# An antibody Fv against TtuA, edit by edit

An arginine on one helix of TtuA offers an antibody both a positive tip for pairing with acids and a long stem for packing. The target is this helix-turn-helix transcriptional regulator from the Agrobacterium tumefaciens complex, possibly just one domain of it. All structures and binding effects here come from computer prediction, and none from a laboratory test.

Target: MEMDAFTLDQFRIFIAVVEAGSFSAAARRLNRAKSAVTYAVQKLEDQVGTNLFDRSAYRPTLSEAGHILLPKAQRVLDDVARSAKLLGIEPGSFAILRPLDGHAP

Starting Fv: VH: EVQLVQSGAEVKKPGESLRISCKGSGYTFTSYEIEWVRQMPGKGLEWMGDIDPGDSYTTYSPSFQGHVTISADKSISTAYLQWSSLKASDTAMYYCARDGGWGVIGYEYWGQGTLVTVSS VL: DIVMTQTPLSLPVTPGEPASISCKSSQSLQESDDQPNDLTWYLQKPGQSPQLLIYWASKRASGVPDRFSGSGSGTDFTLKISRVEAEDVGVYYCQNLFRPPYTFGQGTKLEIK

Predicted structure:
């Protein structure tokens, strides 16, 4: 079907783009194909029905919808991490829960 | 409109240095990577490497690592490809390209090419 | 490095007839079944810079006629031209955009018989 639910991978990628400041830098930090980053953002925007980034800006800057989604996406990922900890699962054992590399080249 | 304009043809001798340029216009230069592609006479396309002008991060094909330097000056929206010591085998057409970004993955925009001739 | 192998390397065609070009990669160009295939096709007309035809294996770039279509997944990809026109003459390249180095195929020279 054309419509899927949001995925945790999409949220992690969205956050990575915001934190890295570009799609290419996000892809490098996540060790993902550039297309995976672009595709995840496109799917997320399709599901919310509007753009999450202002594509005309120097850097990917958040739209109004992007500003709304960012803290909620972060909270979802934080809740997954807390649940894993409560179950005795190391959060780092999930790729989606690993911290992004804060040391860009 | 998006344009990539490259510097003019070069005729050089082995051992000389060279820097060729690719100026982007019609878009936000630092939002997109610039790719370099070599085409030797009568041969196919070869990916050389790219640069993210936003943070100067570069990636090289192993075939070109250590042989060329890719750089950019974002204040003038220009990417560069340079050799410290040219070889006759560097004779080729050199293209810069930019991907389409935002939902188009592929080199949608190409410079006109810079012909570099290296002969003694 | 991902090796891209095109066949045929030379493709003479009669105008109005179909053409088909194969591109095979040494590794999958797709992270998983639900991700795009990072295979692009270009046409380089005589004396010109390359131009993008197809991205993500099957999506036509802006302004590309619908007689061009791409298909395939994983490691096997095909570019088809339903009715070749004189302006389609040139060299066709596939490119891996999945992981660097972003290698090209050897090229397929399409010529009018």
């Amino acid at each position: 079907m054309e419509m899927d639910a949001f995925t945790l991978d999409q949220f992690r990628i969205f956050i990575a783009v915001v934190e890295a400041g570009s799609f290419s830098a996000a892809a490098r930090r996540l060790n993902r194909a550039k297309s995976a980053v672009t595709y995840a953002v496109q799917k997320l925007e399709d599901q919310v029905g509007t753009n999450l980034f202002d594509r005309s800006a120097y850097r990917p800057t958040l739209s109004e919808a992007g500003h709304i989604l960012l803290p909620k996406a972060q909270r979802v990922l934080d809740d997954v991490a807390r649940s894993a900890k409560l179950l005795g699962i190391e959060p780092g054992s999930f790729a989606i829960l690993r911290p992004l590399d804060g040391h860009a080249p | 409109e998006v344009q990539l304009v490259q510097s003019g043809a070069e005729v050089k001798k082995p051992g000389e240095s060279l820097r060729i340029s690719c100026k982007g216009s019609g878009y936000t230069f630092t939002s997109y990577e610039i790719e370099w592609v070599r085409q030797m006479p009568g041969k196919g396309l070869e990916w050389m490497g790219d640069i993210d002008p936003g943070d100067s991060y570069t990636t090289y094909s192993p075939s070109f690592q250590g042989h060329v330097t890719i750089s950019a000056d974002k204040s003038i929206s220009t990417a560069y490809l340079q050799w410290s010591s040219l070889k006759a085998s560097d004779t080729a057409m050199y293209y810069c390209a930019r991907d389409g970004g935002w939902g188009v993955i592929g080199y949608e925009y190409w410079g006109q090419g810079t012909l570099v001739t290296v002969s003694s | 490095d991902i090796v891209m192998t095109q066949t045929p390397l030379s493709l003479p065609v009669t105008p109005g007839e179909p053409a088909s070009i194969s591109c095979k990669s040494s590794q999958s160009l797709q992270e998983s079944d639900d991700q795009p295939n990072d295979l692009t096709w270009y046409l380089q007309k005589p004396g010109q810079s390359p131009q993008l035809l197809i991205y993500w294996a099957s999506k036509r770039a802006s302004g590309v006629p619908d007689r061009f279509s791409g298909s395939g997944s994983g490691t096997d990809f095909t570019l088809k031209i339903s009715r070749v026109e004189a302006e389609d003459v040139g060299v066709y390249y596939c490119q891996n955009l999945f992981r660097p180095p972003y290698t090209f195929g050897q090229g397929t020279k399409l010529e009018i018989k």

H: and L: mark the binder's heavy and light chains, numbered sequentially rather than by an antibody scheme. Unprefixed residues belong to the target. Each variant is built on, and compared with, the parent, meaning the best design so far.

That arginine, Arg28, initially pairs with H:Glu33, H:Asp52 and H:Asp55. H:Trp102 in CDR-H3 lies against Phe23, Phe53, Arg55 and Pro60, while the light chain covers the stretch from Arg32 to Tyr39.

## Variant 1

H:Y57G with L:P36V is predicted to weaken complex formation. In CDR-H2, H:Tyr57 rests on Arg28, and glycine has no side chain to replace it. In CDR-L1, valine keeps the proline's contact with Tyr39. The missing aromatic ring is the likelier cost, and the starting design remains the parent.

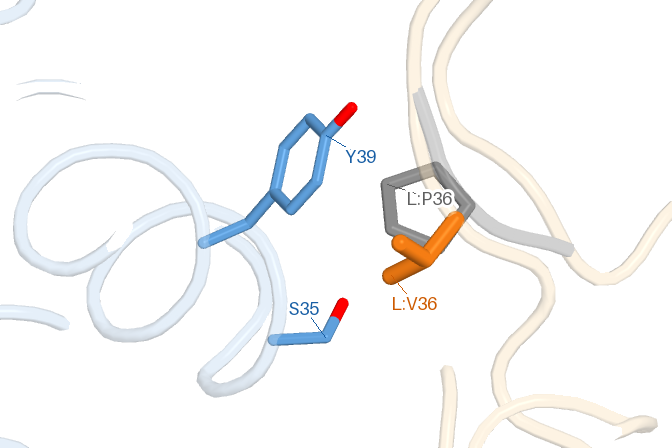
L:P36V beside Ser35 and Tyr39, with the old side chain gray, the new one orange and target residues blue. Throughout, dashed lines are the polar contacts of just the one model drawn; the text follows the consensus of the predictions, so the two can differ.

## Variant 2

With H:Y27E, H:D55H and L:Q35D, the modelled binder outperforms the parent. H:His55 gives up the aspartate's salt bridge to Arg28, but hydrogen-bonds to the Ala20 backbone and packs against Ala25 and Pro105. A polar ring can do both jobs. H:Glu27 in CDR-H1 only grazes Tyr58, and L:Asp35 in CDR-L1 settles against Ala36. Elsewhere, H:Asp99 replaces H:Glu33 in pairing with Lys34. All three edits are carried forward and share the credit.

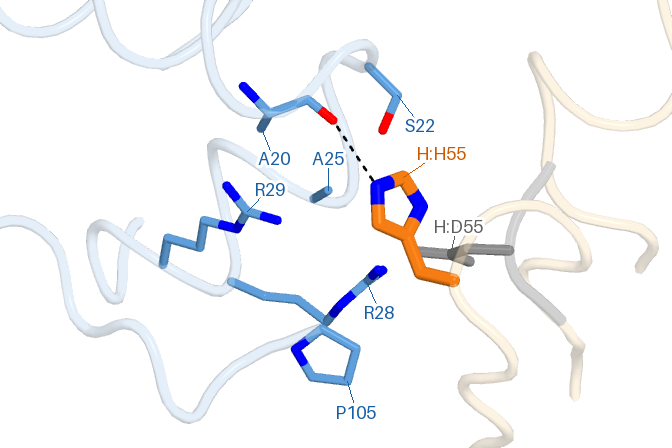
H:D55H near Ala20, Ala25, Arg28 and Pro105.

## Variant 3

According to the prediction, the variant with H:E27Y, H:W102P and L:E31D binds far worse than the parent. Proline retains contact with Phe23 and Arg55 but loses the tryptophan's reach to Phe53, Asp54 and Arg59, and its hydrogen bond to the Ala57 backbone. In CDR-L1, aspartate is one carbon shorter than L:Glu31 and holds neither Arg32 nor the Ala33 backbone. Either loss could be costly, and the parent stays.

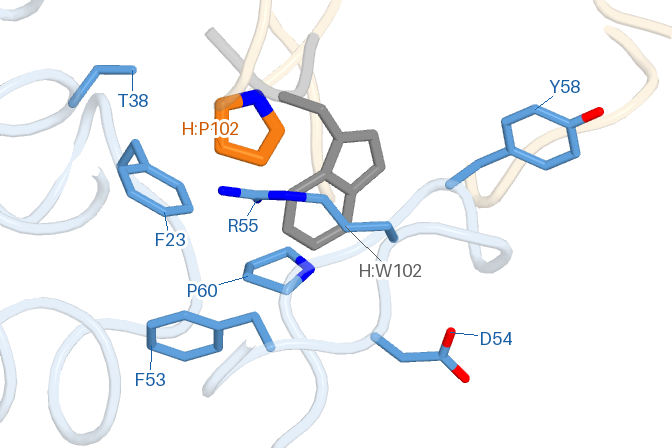
H:W102P among Phe23, Phe53, Asp54, Arg55 and Pro60.

## Variant 4

H:D99S, H:G103E and L:D38N leave the predicted association about where it was. In CDR-H3, serine drops the Lys34 salt bridge, but H:Glu33 and H:Asp50 step in. H:Glu103 pairs with Arg55 and packs on Phe23 and Thr38. L:Asn38 preserves the hydrogen bond to Ser35, while L:Glu31 loses its Arg32 salt bridge. Gains and losses may cancel, and the edits are not kept.

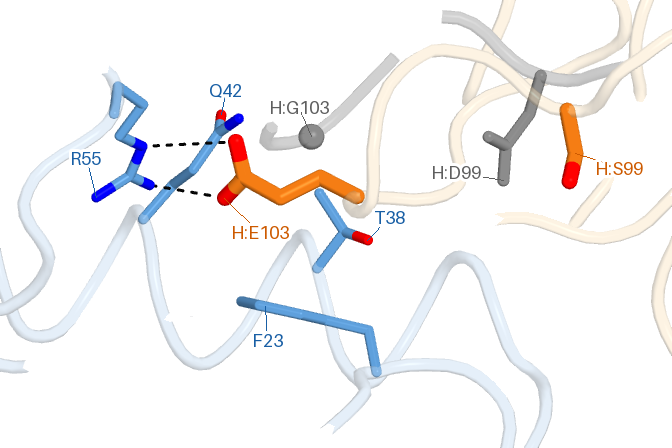
H:G103E and H:D99S, with Phe23, Thr38, Gln42 and Arg55 drawn and the old binder laid onto the new pose.

## Variant 5

After H:H55N, H:Y57K and H:G103D, computed binding moves downward. Asparagine loses the histidine's hold on Ala20, Ala25 and Pro105. Lysine removes the ring lying on Arg28 and Pro105 and brings a like charge near the arginine. H:Asp103 does pair with Arg55, but this apparently cannot offset the changes in CDR-H2. The parent stands.

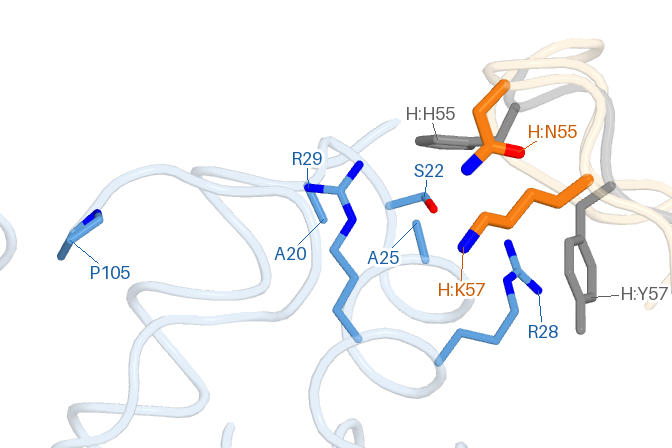
H:H55N and H:Y57K around Ala20, Ala25, Arg28 and Pro105.

## Variant 6

With H:T28Q, H:H55S and L:F98P, the predicted interaction suffers. Glutamine still packs on Tyr58. Serine hydrogen-bonds to Arg28 but abandons the histidine's contacts, and proline in CDR-L3 only brushes Ala33, which the phenylalanine covered. L:Asp35 also takes over Arg32 from L:Glu31. Losing the aromatic rings plausibly costs packing, and none of the edits is retained.

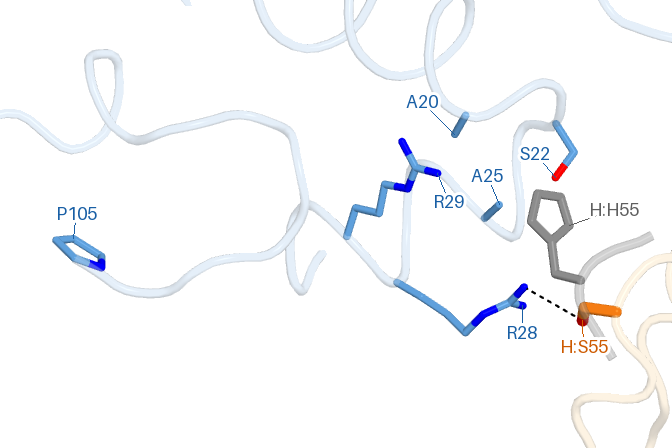
H:H55S near Ala20, Ala25, Arg28 and Pro105.

## Variant 7

For H:S31M, H:E33D and H:D99L, the predicted consequence is a loss of binding. In CDR-H1, methionine reaches the hydrophobic Phe23, Phe53 and Pro60, while the shortened H:Asp33 pairs with Lys34 instead of Arg28. Leucine cannot form the salt bridge of H:Asp99. The binder shifts and light-chain packing on Ser35 and Ala36 slips, so the new contacts may come at the expense of the overall fit. The parent is unchanged.

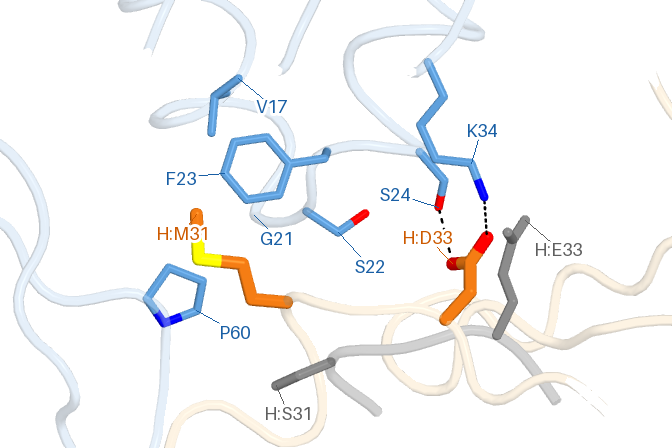
H:S31M and H:E33D beside Phe23, Ser24, Lys34 and Pro60.

## Variant 8

Carrying H:E27R, H:S31A and H:Y57G, the binder is expected to underperform the parent. Position H:27 stays marginal despite the charge reversal, and alanine packs on Tyr58. Glycine vacates Arg28 and Pro105. This echoes variant 1 and points to the tyrosine's value, though neither variant isolates it. The edits are dropped.

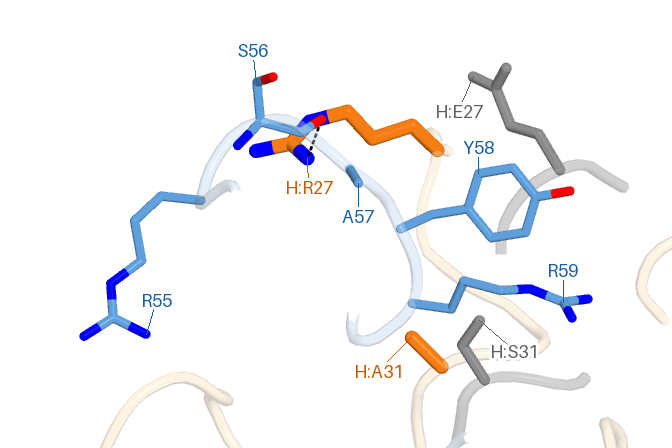
H:S31A and H:E27R along the target loop from Arg55 to Arg59.

## Variant 9

The variant with H:T28S, H:Y57N and L:E31R is predicted to bind far worse than the parent and is set aside. No reliable binding arrangement emerges, so its contacts cannot be read. Repulsion is a reasonable suspicion, since arginine replaces the acid that paired with Arg32. The ring at H:57 is gone as well.

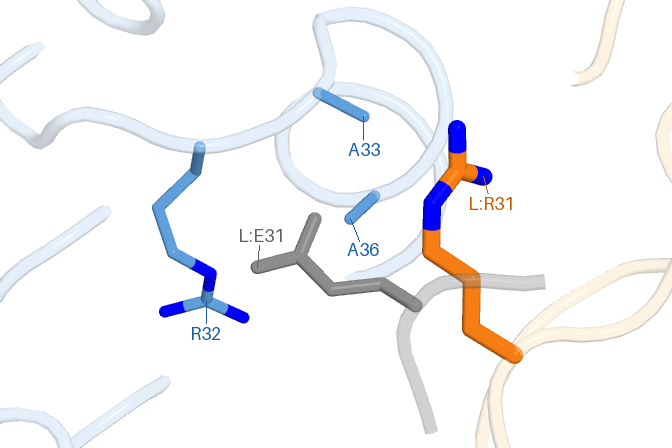
L:E31R with Arg32, Ala33 and Ala36.

## Variant 10

H:D52F with H:W102P greatly weakens the modelled association, and the parent stays. The placement of the binder is again too uncertain to interpret. In the parent, H:Asp52 in CDR-H2 pairs with Arg28, which phenylalanine cannot do. Proline removes the broad tryptophan ring and may also constrain CDR-H3.

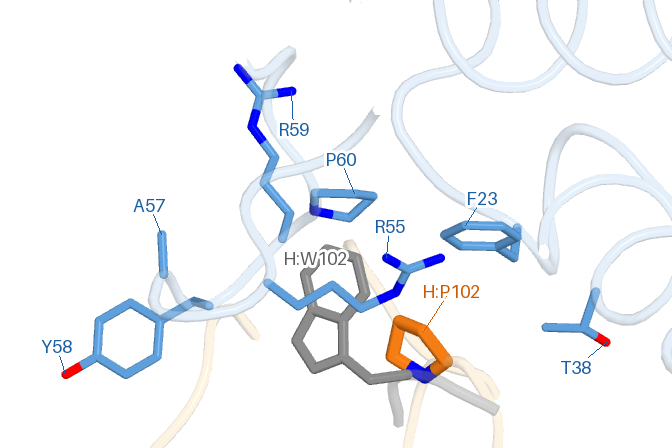
H:W102P with Phe23, Arg55, Ala57 and Pro60.

## Variant 11

Computed binding after H:T28S, H:D99Y and L:D38G falls steeply. Serine and tyrosine make only glancing contact with Tyr58 and Lys34, respectively. Glycine in CDR-L1 releases Ser35, and L:Trp56 loses its hydrogen bond to that serine too. Variant 4 tolerated small polar replacements at H:99 and L:38, so bulk at the former or a missing side chain at the latter may be responsible. Nothing is carried forward.

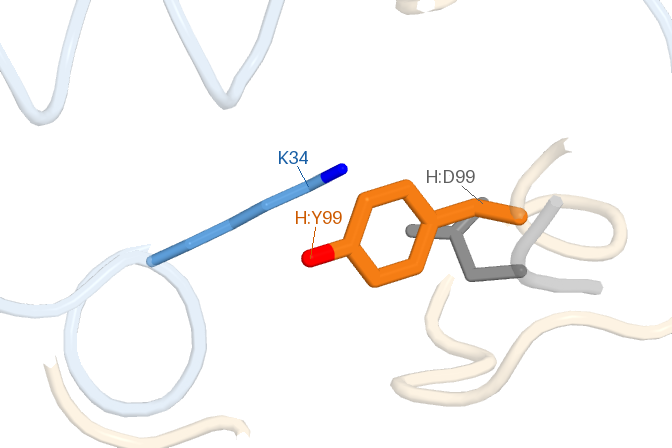
H:D99Y beside Lys34.

## Variant 12

Under H:E27D and H:D52I, the predicted interaction suffers badly. H:Asp27 packs on Tyr58, a modest change. Isoleucine touches Ser24 and Arg28 but cannot complement the arginine's charge, and hydrogen bonds from H:Glu33 to Ser24 and L:Trp56 to Ser35 disappear. Packing seems a poor substitute for an acid at H:52, and the parent holds.

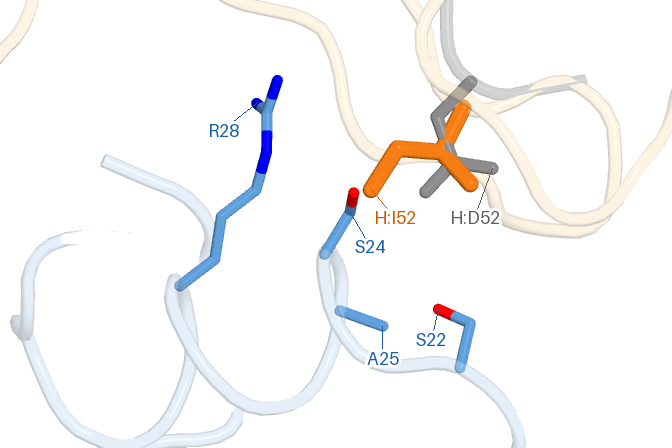
H:D52I near Ser22, Ser24, Ala25 and Arg28.

## Variant 13

H:E27Y and H:H55D restore two starting residues, and the forecast for complex formation is a loss. Aspartate regains the Arg28 salt bridge but gives up Ala20, Ala25 and Pro105. L:Asp35 is still present, so it does not by itself reproduce the gain of variant 2. Since H:27 makes so little contact, H:His55 is the likelier contributor. The parent keeps both its residues.

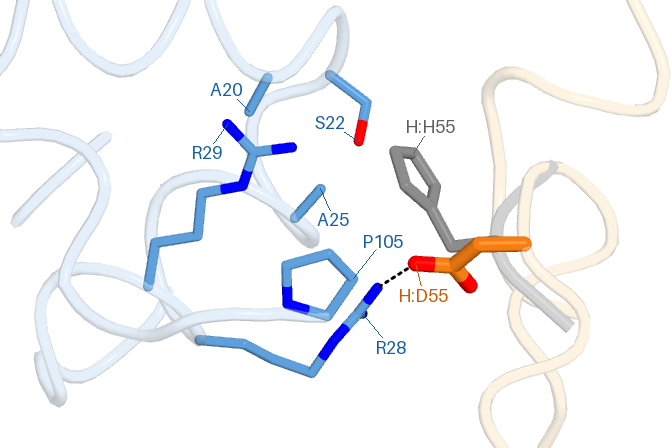
H:H55D near Ala20, Ala25, Arg28 and Pro105.

## Variant 14

With H:D52H, H:D99I and L:D35T, the modelled binder falls short of the parent. Arg28 loses its salt bridges from both H:52 and H:Glu33, and H:His55 moves its hydrogen bond from Ala20 to Ser22. Isoleucine leaves Lys34, while threonine still packs on Ala36. Disruption around Arg28 is a plausible cause, and the edits are discarded.

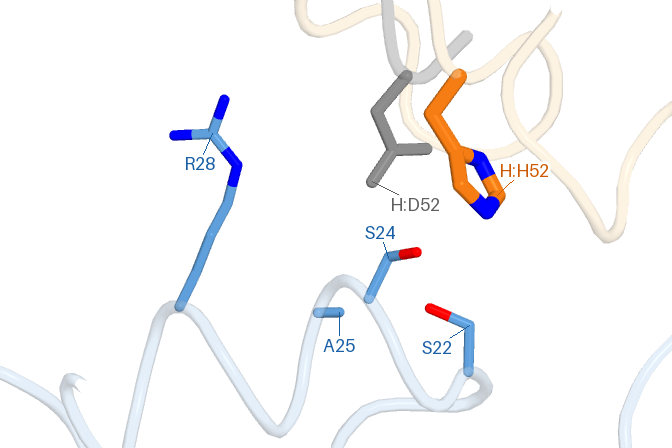
H:D52H near Ser22, Ser24, Ala25 and Arg28.

## Variant 15

The variant with H:T28S and H:I105L is predicted to bind much like the parent, which stays in place. Serine loosens the contact with Tyr58. In CDR-H3, leucine packs on Lys34 and Ser35 instead of Thr38, and H:Glu33 replaces H:Asp99 as the lysine's partner. This tolerance suggests that H:T28S was not the main problem in variants 9 and 11.

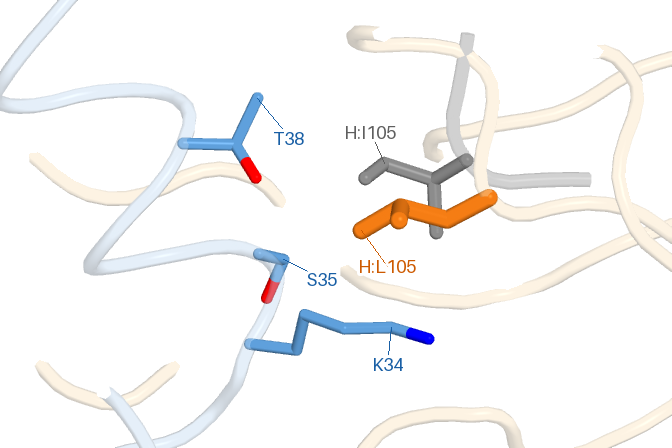
H:I105L beside Lys34, Ser35 and Thr38.

## Variant 16

H:G101N and H:I105T strengthen the predicted association. Asparagine makes no lasting target contact, while threonine packs on Lys34 instead of Thr38. The H:Gly103 backbone now hydrogen-bonds to Thr38, although hydrogen bonds to Ser24 and Ser35 are lost. CDR-H3 may be seated better, but the contacts do not clearly explain the gain. Both edits enter the new parent.

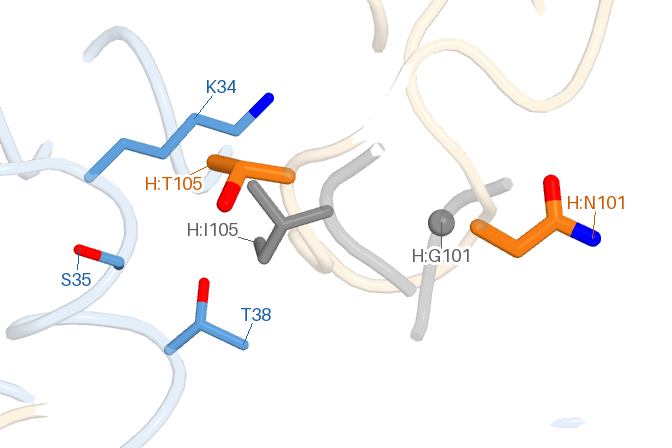
H:I105T and H:G101N, with Lys34, Ser35 and Thr38 drawn.

## Variant 17

After H:G103D, H:V104I and L:N37G, computed binding moves upward. H:Asp103 keeps the backbone hydrogen bond to Thr38, packs on Phe23 and pairs with Arg55. The backbones of H:Ile104 and H:Trp102 now hydrogen-bond to Lys34. In CDR-L1, glycine only skims Tyr39, and L:Glu31 lets go of the Ala33 backbone. H:G103D also appeared in variant 5, so any benefit seems to depend on the accompanying residues. All three edits are carried forward.

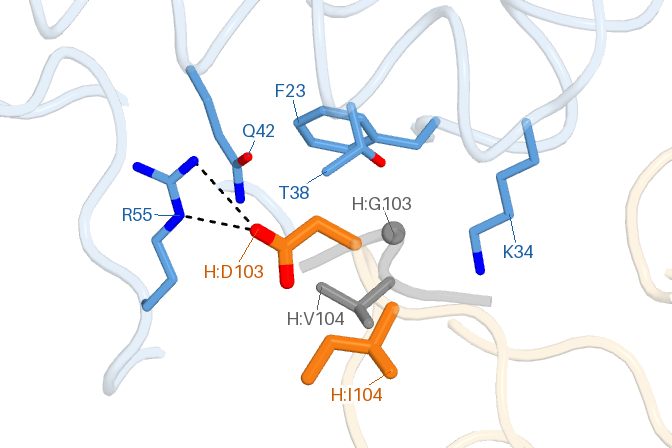
H:G103D and H:V104I among Phe23, Lys34, Thr38 and Arg55.

## The resulting design

Variant 17 is the best design overall, combining its edits with those of variants 2 and 16. It is predicted to bind far better than the starting Fv, with a confidently modelled interface. In that model, H:Asn101 hydrogen-bonds to the Arg55 backbone, and L:Asp34 and L:Asp35 pair with Lys43.

Final Fv: VH: EVQLVQSGAEVKKPGESLRISCKGSGETFTSYEIEWVRQMPGKGLEWMGDIDPGHSYTTYSPSFQGHVTISADKSISTAYLQWSSLKASDTAMYYCARDGNWDITGYEYWGQGTLVTVSS VL: DIVMTQTPLSLPVTPGEPASISCKSSQSLQESDDDPGDLTWYLQKPGQSPQLLIYWASKRASGVPDRFSGSGSGTDFTLKISRVEAEDVGVYYCQNLFRPPYTFGQGTKLEIK

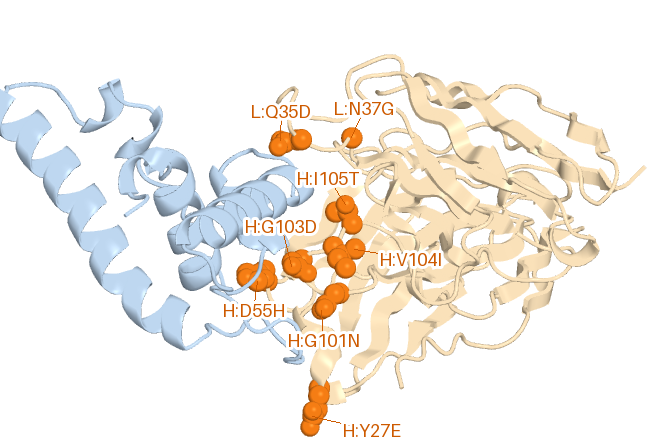
The final complex, with the target pale blue, the binder pale orange and side chains that differ from the start as orange spheres.

## What this target wants

The predictions favor acids placed against the target's basic residues: H:Glu33 and H:Asp52 at Arg28, H:Asp103 at Arg55, and L:Glu31 at Arg32. Lys34 also draws an acid, H:Asp99 in the final design, though neighbors can stand in.

They also favor rings at particular places. H:Trp102 spans Phe23, Phe53 and the loop around Arg55, and H:Tyr57 covers Arg28 and Pro105. At H:55, a histidine reaching Ala20, Ala25 and Pro105 appears preferable to another acid. Ser35 suits a small hydrogen-bonding side chain at L:38, and Lys34 and Thr38 suit close contact with the CDR-H3 backbone.

The predictions argue against proline at H:102, losing the acid at H:52 or the ring at H:57, bulky uncharged residues at H:99, and shortening or reversing the charge of L:Glu31. Because every variant combines edits, each of these preferences remains an inference.